Changing a nanobody against a bacterial ferritin-like protein

The surface this nanobody covers is mostly helix, with a few loop residues, some from the very start of the chain. It belongs to a bacterial ferritin/DPS domain-containing protein and mixes greasy and aromatic side chains with acidic and other polar ones.

The target sequence: MLVCLKLLDENMEHNNIDTKEVIGLLNEIMEYELAGVVRYTHYSLMVTGPHRLPIVDFLKEQANESLMHAQQAGEVLTGLDGHPSQKIAVIEETHNHSIKRYFGRKP

The starting nanobody: DVQLVESGGGLVQPGGSLRLSCAASESFPGEPLTAWYRQGPGEQRELVAVIFLSGKALYADSVKGRFTISRDNAKNMVYLLMSNLRPEDTAVYYCNRGWRFPWGQGTQVTVSS

In silico complex, binder last:
Amino acid sequence: MLVCLKLLDENMEHNNIDTKEVIGLLNEIMEYELAGVVRYTHYSLMVTGPHRLPIVDFLKEQANESLMHAQQAGEVLTGLDGHPSQKIAVIEETHNHSIKRYFGRKP
Amino acid sequence: DVQLVESGGGLVQPGGSLRLSCAASESFPGEPLTAWYRQGPGEQRELVAVIFLSGKALYADSVKGRFTISRDNAKNMVYLLMSNLRPEDTAVYYCNRGWRFPWGQGTQVTVSS
Repeated sequence: MLVCLKLLDENMEHNNIDTKEVIGLLNEIMEYELAGVVRYTHYSLMVTGPHRLPIVDFLKEQANESLMHAQQAGEVLTGLDGHPSQKIAVIEETHNHSIKRYFGRKP
Repeated sequence: DVQLVESGGGLVQPGGSLRLSCAASESFPGEPLTAWYRQGPGEQRELVAVIFLSGKALYADSVKGRFTISRDNAKNMVYLLMSNLRPEDTAVYYCNRGWRFPWGQGTQVTVSS
């Protein structure tokens, strides 16, 4: 995620992409990172079973990282006089609470 | 866990073309970004292309105009079409879905006469 921010900055410096387009892409990044906060938080609360704590800790870390990246994208776009989006990227609601849906099959 | 599998590499002559593929072992709803990286001999891994969910693509200056990244959401696939390949494009190519890990084994691209 941070590498994408550096690439955007480099493209602006070389006049490869205008500021208005950069603001739009930064808002998309921020919207997806905020969706990540919601998704990782939800999954961390739904994990059950005898070995859940390491999985919960991993998911909480991912939520925190997503929030940090959203804030970074927001700071850059507002520094360019952009308006930060209030949208969150589409999150598919699921009633299946198995962690397997997110991390795949486990024995 | 989701695993990413890169494929499509090979040996090609300068000026040639290849299409790399990035497949995930499972679909994830809401994946925001997919990126291609490459790592040449003795070099650090570098970002070469990224595609946003909107379909917007950004490229490193070294590949701009020669590479095209695309996504097929129905198949959960991302592609990198490489055209007018040069010897300096020789590297192992990796895809990443906007998360910190995992890195796959990559796919080797060798551009040589």

Every structure here is a model, and every verdict on binding comes from a calculation on that model, with nothing measured. Residues are numbered sequentially along each chain, without an antibody numbering scheme. Each step is compared with the parent sequence, meaning the best design so far. The starting nanobody has no reliable placement on the target, so its contacts are unknown.

What does K56->N do, replacing a positive lysine in the binder's CDR2 loop with a shorter, neutral amide?

Prediction: The modelled interface is essentially unchanged. The nanobody's position remains uncertain, so we learn little about this charge, and K56 stays.

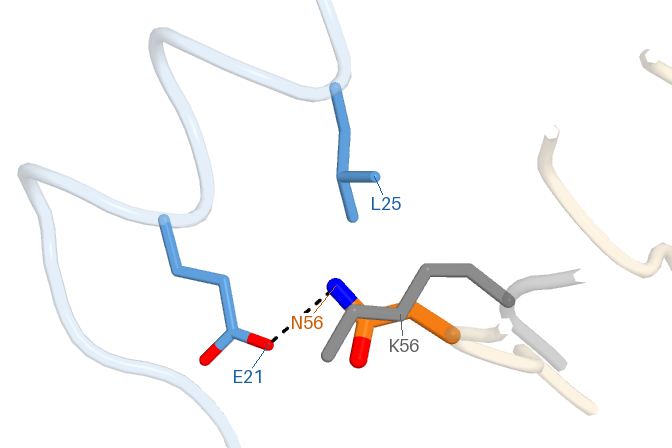
The K56->N change near target E21 and L25, with the old side chain in gray, the new one in orange and target residues in blue. Each close-up shows one of several predicted models, with close polar atoms joined by dashes; the text follows the consensus of the predictions, so the two can differ.

How about V50->S, which swaps a small hydrophobic CDR2 side chain for a hydroxyl-bearing one?

Prediction: Predicted affinity holds about level. Neither version settles into a dependable pose, and the parent sequence keeps its valine.

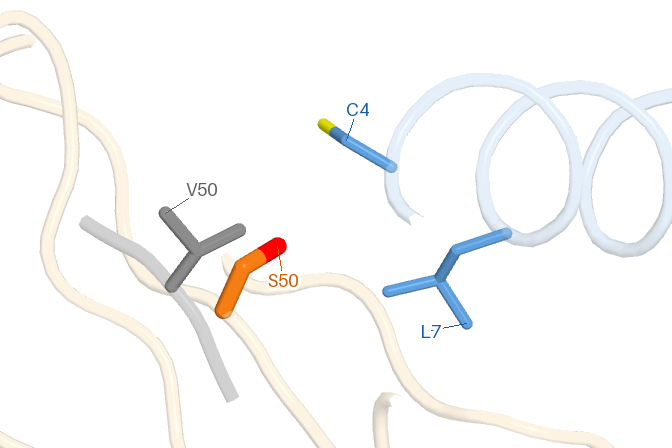
The V50->S change with target C4 and L7.

What happens with F52->E, which puts a negative charge in place of a CDR2 aromatic ring?

Prediction: The change is computed to be unfavorable and is dropped. Losing a large hydrophobic surface could be the cost, but there are no trustworthy contacts to confirm that.

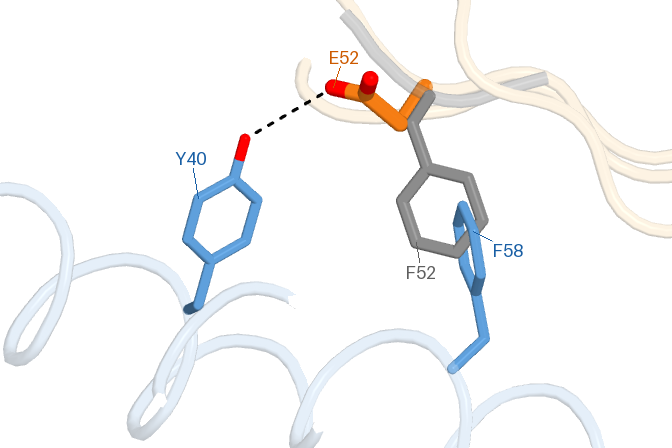
The F52->E change with target Y40 and F58, the old binder overlaid on the new pose.

What if K56->N is combined with F28->M, exchanging a CDR1 ring for a flexible hydrophobic chain?

Prediction: The pair makes little difference to the modelled interface. The placement is still unresolved, and neither change is kept.

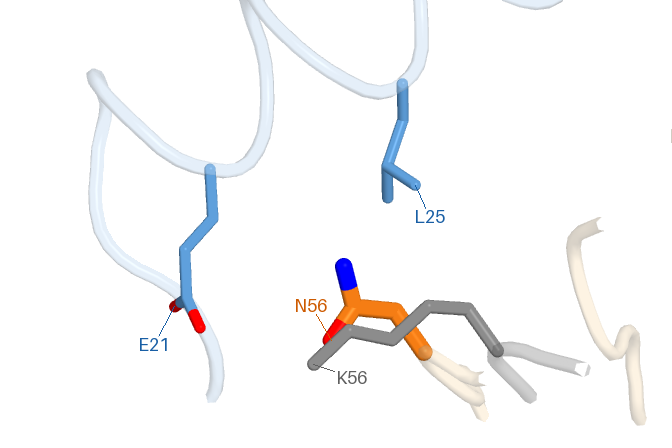
The K56->N change from this pair, with target E21 and L25.

How do two CDR2 leucines respond to L53->V and L58->N, one becoming smaller and the other polar?

Prediction: Predicted affinity decreases, so both leucines stay. Each change removes hydrophobic surface, but with no clear pose and no separate tests, the cause is open.

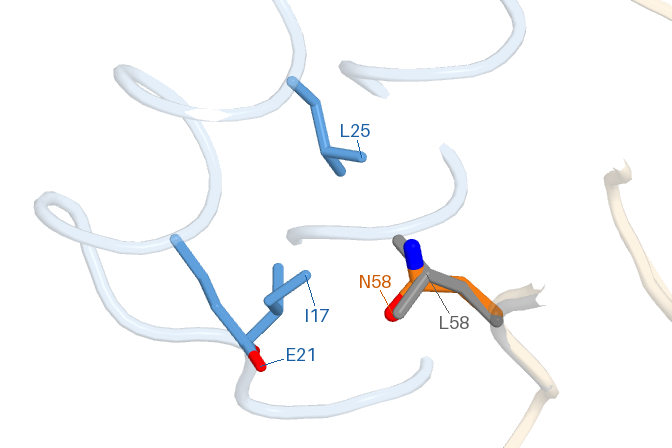
The L58->N change with target I17, E21 and L25, the old binder overlaid on the new pose.

Does S54->G matter, taking away a CDR2 hydroxyl and loosening the backbone?

Prediction: The computed result is roughly neutral. The glycine makes no consistent contact with the target, and the serine is retained.

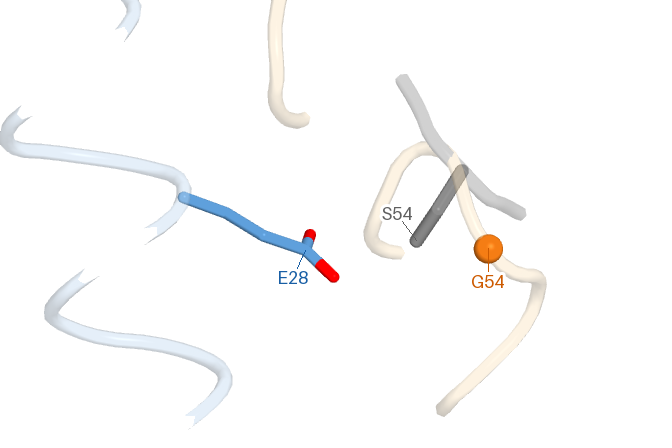
The S54->G change beside target E28.

What comes of P29->I and G30->F, which replace a rigid proline and a flexible glycine in CDR1 with large hydrophobic residues?

Prediction: The modelled interface improves, and the nanobody now has a credible pose. Its F30 lies against target A35, G36 and R39, while its I29 only grazes target Y40. Small residues on a helix leave room for a ring, which may help seat the loop, though altered backbone shape could also contribute. Both changes enter the parent sequence, with the credit shared.

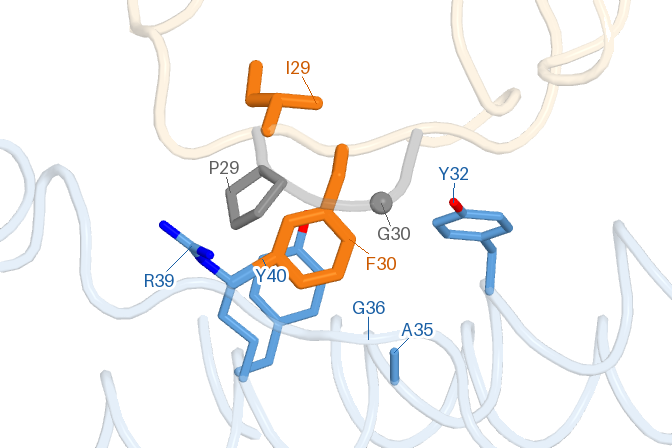
The P29->I and G30->F changes with target Y32, A35, G36, R39 and Y40, the old binder overlaid on the new pose.

What about P32->M together with F101->M? The binder's P32, in CDR1, rests against target I29, Y32 and E33, while F101 in CDR3 has no lasting contact.

Prediction: This combination is computed to be unfavorable, and the pose becomes uncertain again. Proline may both shape the loop and fit the helix, although F101 could have a structural role of its own. The parent sequence stands.

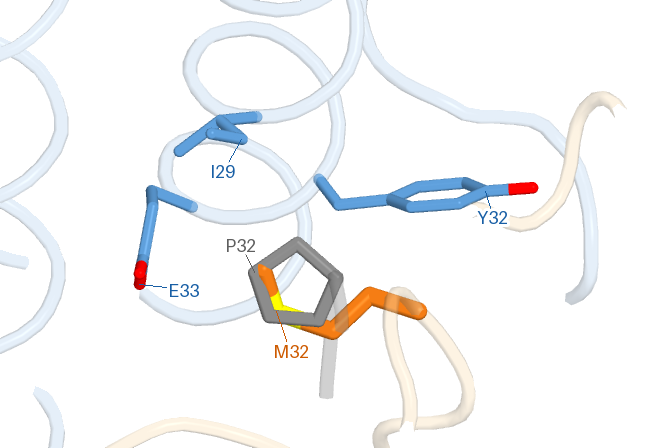
The P32->M change with target I29, Y32 and E33.

How does the design take L58->G and R100->P? Binder L58 touches target L7, L8 and N11. R100, in CDR3, forms a salt bridge with target E33 and hydrogen bonds to Q62 and S66.

Prediction: Predicted affinity decreases sharply, and no convincing placement survives. Glycine cannot cover the leucine patch, and proline offers neither a charge nor a hydrogen bond donor. Two separate anchors probably go at once, with backbone changes on top, so the pair is discarded.

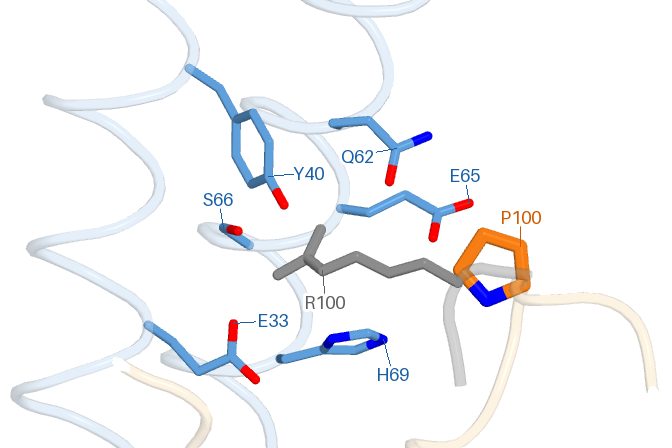
The R100->P change with target E33, Q62, S66 and H69, the variant overlaid on the earlier design's pose.

What does G98->Q do in CDR3, where the binder's glycine only brushes target H69?

Prediction: The modelled interface comes out about even. Q98 hydrogen bonds to target E33 and leans on H69, but binder Y37 loses its contact with target V3. Gain and loss may cancel, and the change is not adopted here.

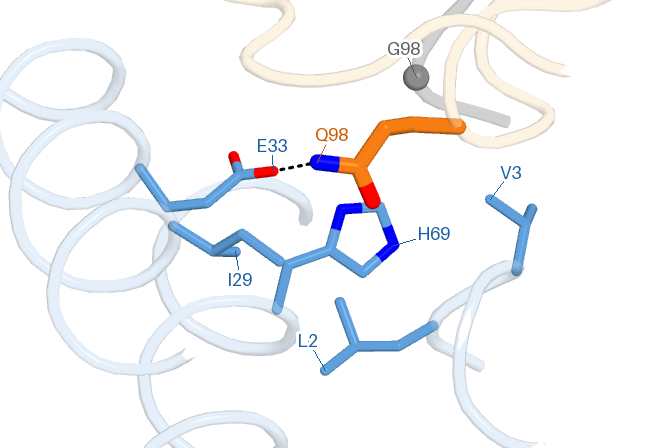
The G98->Q change with target L2, V3, E33 and H69.

What follows from E31->F and F52->Y? Binder E31, in CDR1, sits near the like charge of target E33, and F52 nestles against target L25 and I29.

Prediction: The modelled interface deteriorates, and both changes are set aside. F31 finds no regular partner, while Y52 keeps the old ring's contacts and binder L33 reaches target V3. However, R100 loses its salt bridge to target E33 and its bond to the Q62 backbone, and the S54 backbone lets go of target E28. Those losses seem to outweigh any relief of charge repulsion, though either change could have caused them.

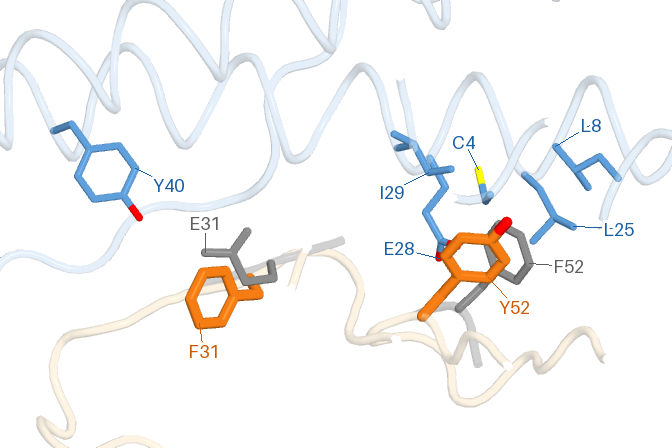
The E31->F and F52->Y changes with target C4, L8, L25, E28, I29 and Y40.

How do L33->S and F101->Y fare? The binder's L33, in CDR1, contacts target I29, and F101 still has no steady partner.

Prediction: Predicted affinity decreases and the pose loses its definition, so neither is carried forward. A small polar serine is a plausible misfit against isoleucine, but the tyrosine cannot be cleared of blame.

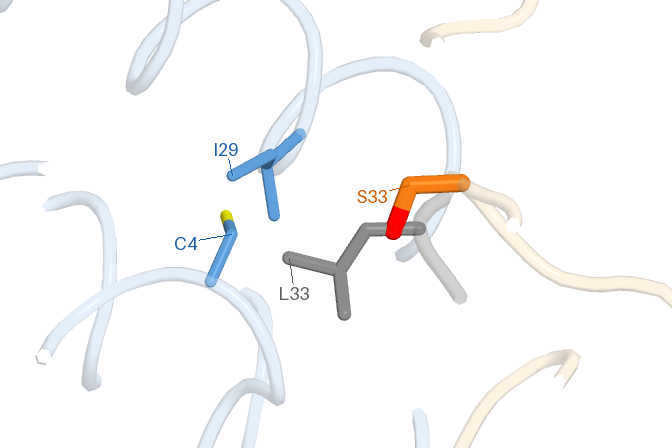
The L33->S change with target C4 and I29.

What is the effect of K56->I, now that the binder's lysine forms a salt bridge with target E21 and lies along L25?

Prediction: The change is computed to be unfavorable, leaving no reliable pose, and K56 stays. Lysine suits this spot with a greasy stem for the leucine and a charged tip for the glutamate, which isoleucine lacks. Asparagine may have been harmless earlier because that parent sequence had no settled pose to lose.

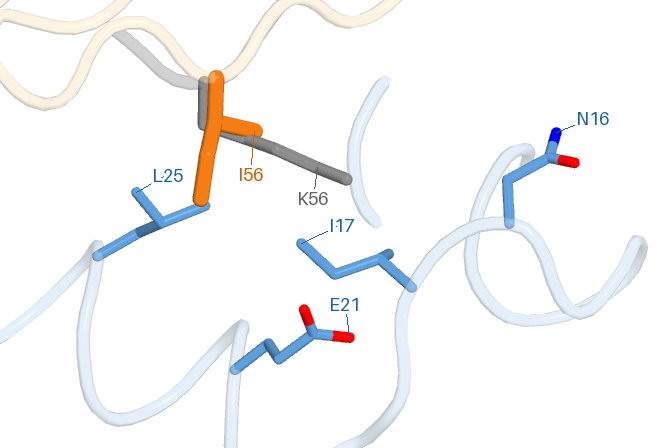
The K56->I change with target N16, I17, E21 and L25.

What happens with E26->N and L53->P? Binder E26, in CDR1, touches target Y102, and L53 sits against target E28 and Y32.

Prediction: Predicted affinity increases, and the pair joins the parent sequence. N26 keeps only a faint contact with Y102, while P53 retains both of the leucine's neighbors. Elsewhere, binder S54 gains a hydrogen bond to target E28, V50 meets target C4, and binder I29 reaches target F58. Proline may hold CDR2 in a useful shape, or shedding a negative charge may help beside this acidic surface. The two are not tested apart.

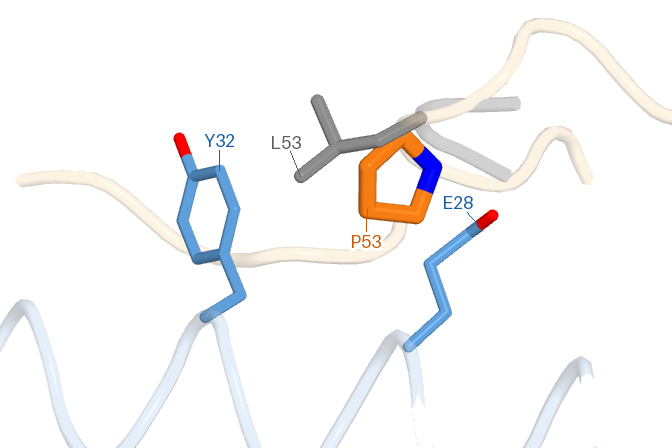
The L53->P change with target E28 and Y32.

What does G98->Q do in this parent sequence, where the glycine has no consistent target contact?

Prediction: The modelled interface improves, and the change is kept. Q98 hydrogen bonds to the backbone of target M1 and V3, touches L2 and H69, and bonds to H69 through its own backbone. Binder V2, F28 and A35 gain contacts with target F58, L59 and V3 respectively, while P32 leaves target E33 and W99 leaves H69. Since the same change was neutral before, N26 and P53 together probably shift the fit enough for the amide to engage the exposed backbone at the target's N-terminus.

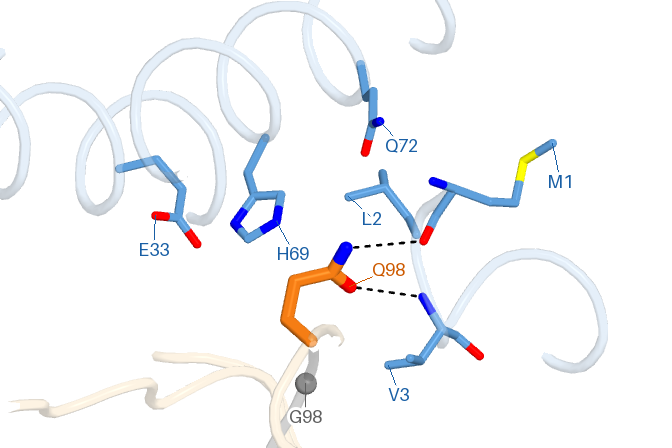
The G98->Q change with target M1, L2, V3, E33, H69 and Q72.

And what of E31->L with R100->S? Binder E31 remains close to target E33, while R100 pairs with that same glutamate, hydrogen bonds to Q62 and S66, and touches H69.

Prediction: The pair is computed to be unfavorable and is not taken up. Neither new residue holds a steady contact, and Q98 loses its links to target L2 and V3 and its backbone bond to H69. New contacts from binder F30, Y37 and W99 do not compensate. Serine's lack of reach and charge is the likeliest explanation, though the leucine may contribute.

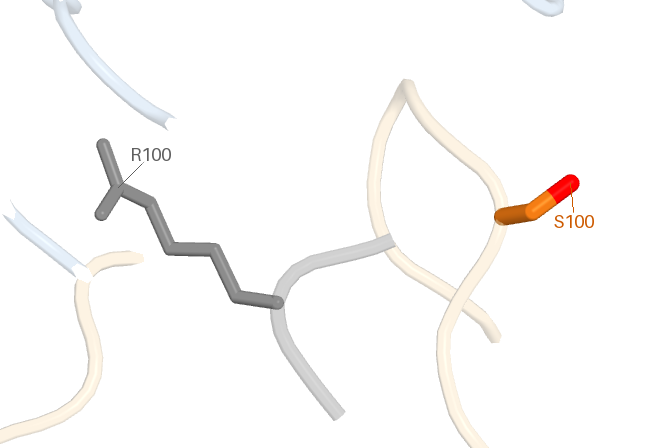
The R100->S change, with the old binder overlaid on the new pose and no target residue near enough to draw.

The best design overall carries E26->N, P29->I, G30->F, L53->P and G98->Q. Its modelled interface is confidently placed and greatly improved over the start.

Its sequence: DVQLVESGGGLVQPGGSLRLSCAASNSFIFEPLTAWYRQGPGEQRELVAVIFPSGKALYADSVKGRFTISRDNAKNMVYLLMSNLRPEDTAVYYCNRQWRFPWGQGTQVTVSS

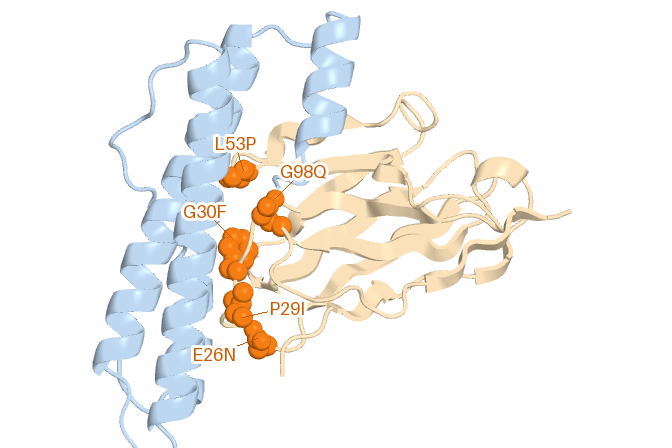
The final complex, with the target in pale blue, the binder in pale orange and the side chains that differ from the start as orange spheres.

The predictions favor broad hydrophobic coverage of this target's helices. In CDR1, binder F28 meets target L59, I99, Y102 and F103. Binder I29 ends up against target F58 and Q62, and F30 against target Y32 and H95, both away from where they first landed. Binder P32 rests on target Y32, and L33 on target V3, C4 and I29. In CDR2, V50, F52 and L58 cover the patch formed by target C4, L7, L8, L25 and I29, with P53 against target E28, I29 and Y32.

Around those contacts, the models favor well-matched polar partners: lysine at binder position 56 for target E21, serine at 54 for E28, arginine at 100 for E33, Q62 and S66, and, with N26 and P53 present, glutamine at 98 for the N-terminal backbone and H69.

They disfavor a hydrophobic replacement for K56 and a negative charge at binder position 52. Combinations that remove R100 or P32, or make L33 or L58 small or polar, also fare poorly, though individual blame is uncertain. Even E31, awkward as it looks beside target E33, gives no predicted gain in either pair that makes it hydrophobic, so easing that repulsion appears not to be worth disturbing the arginine's network.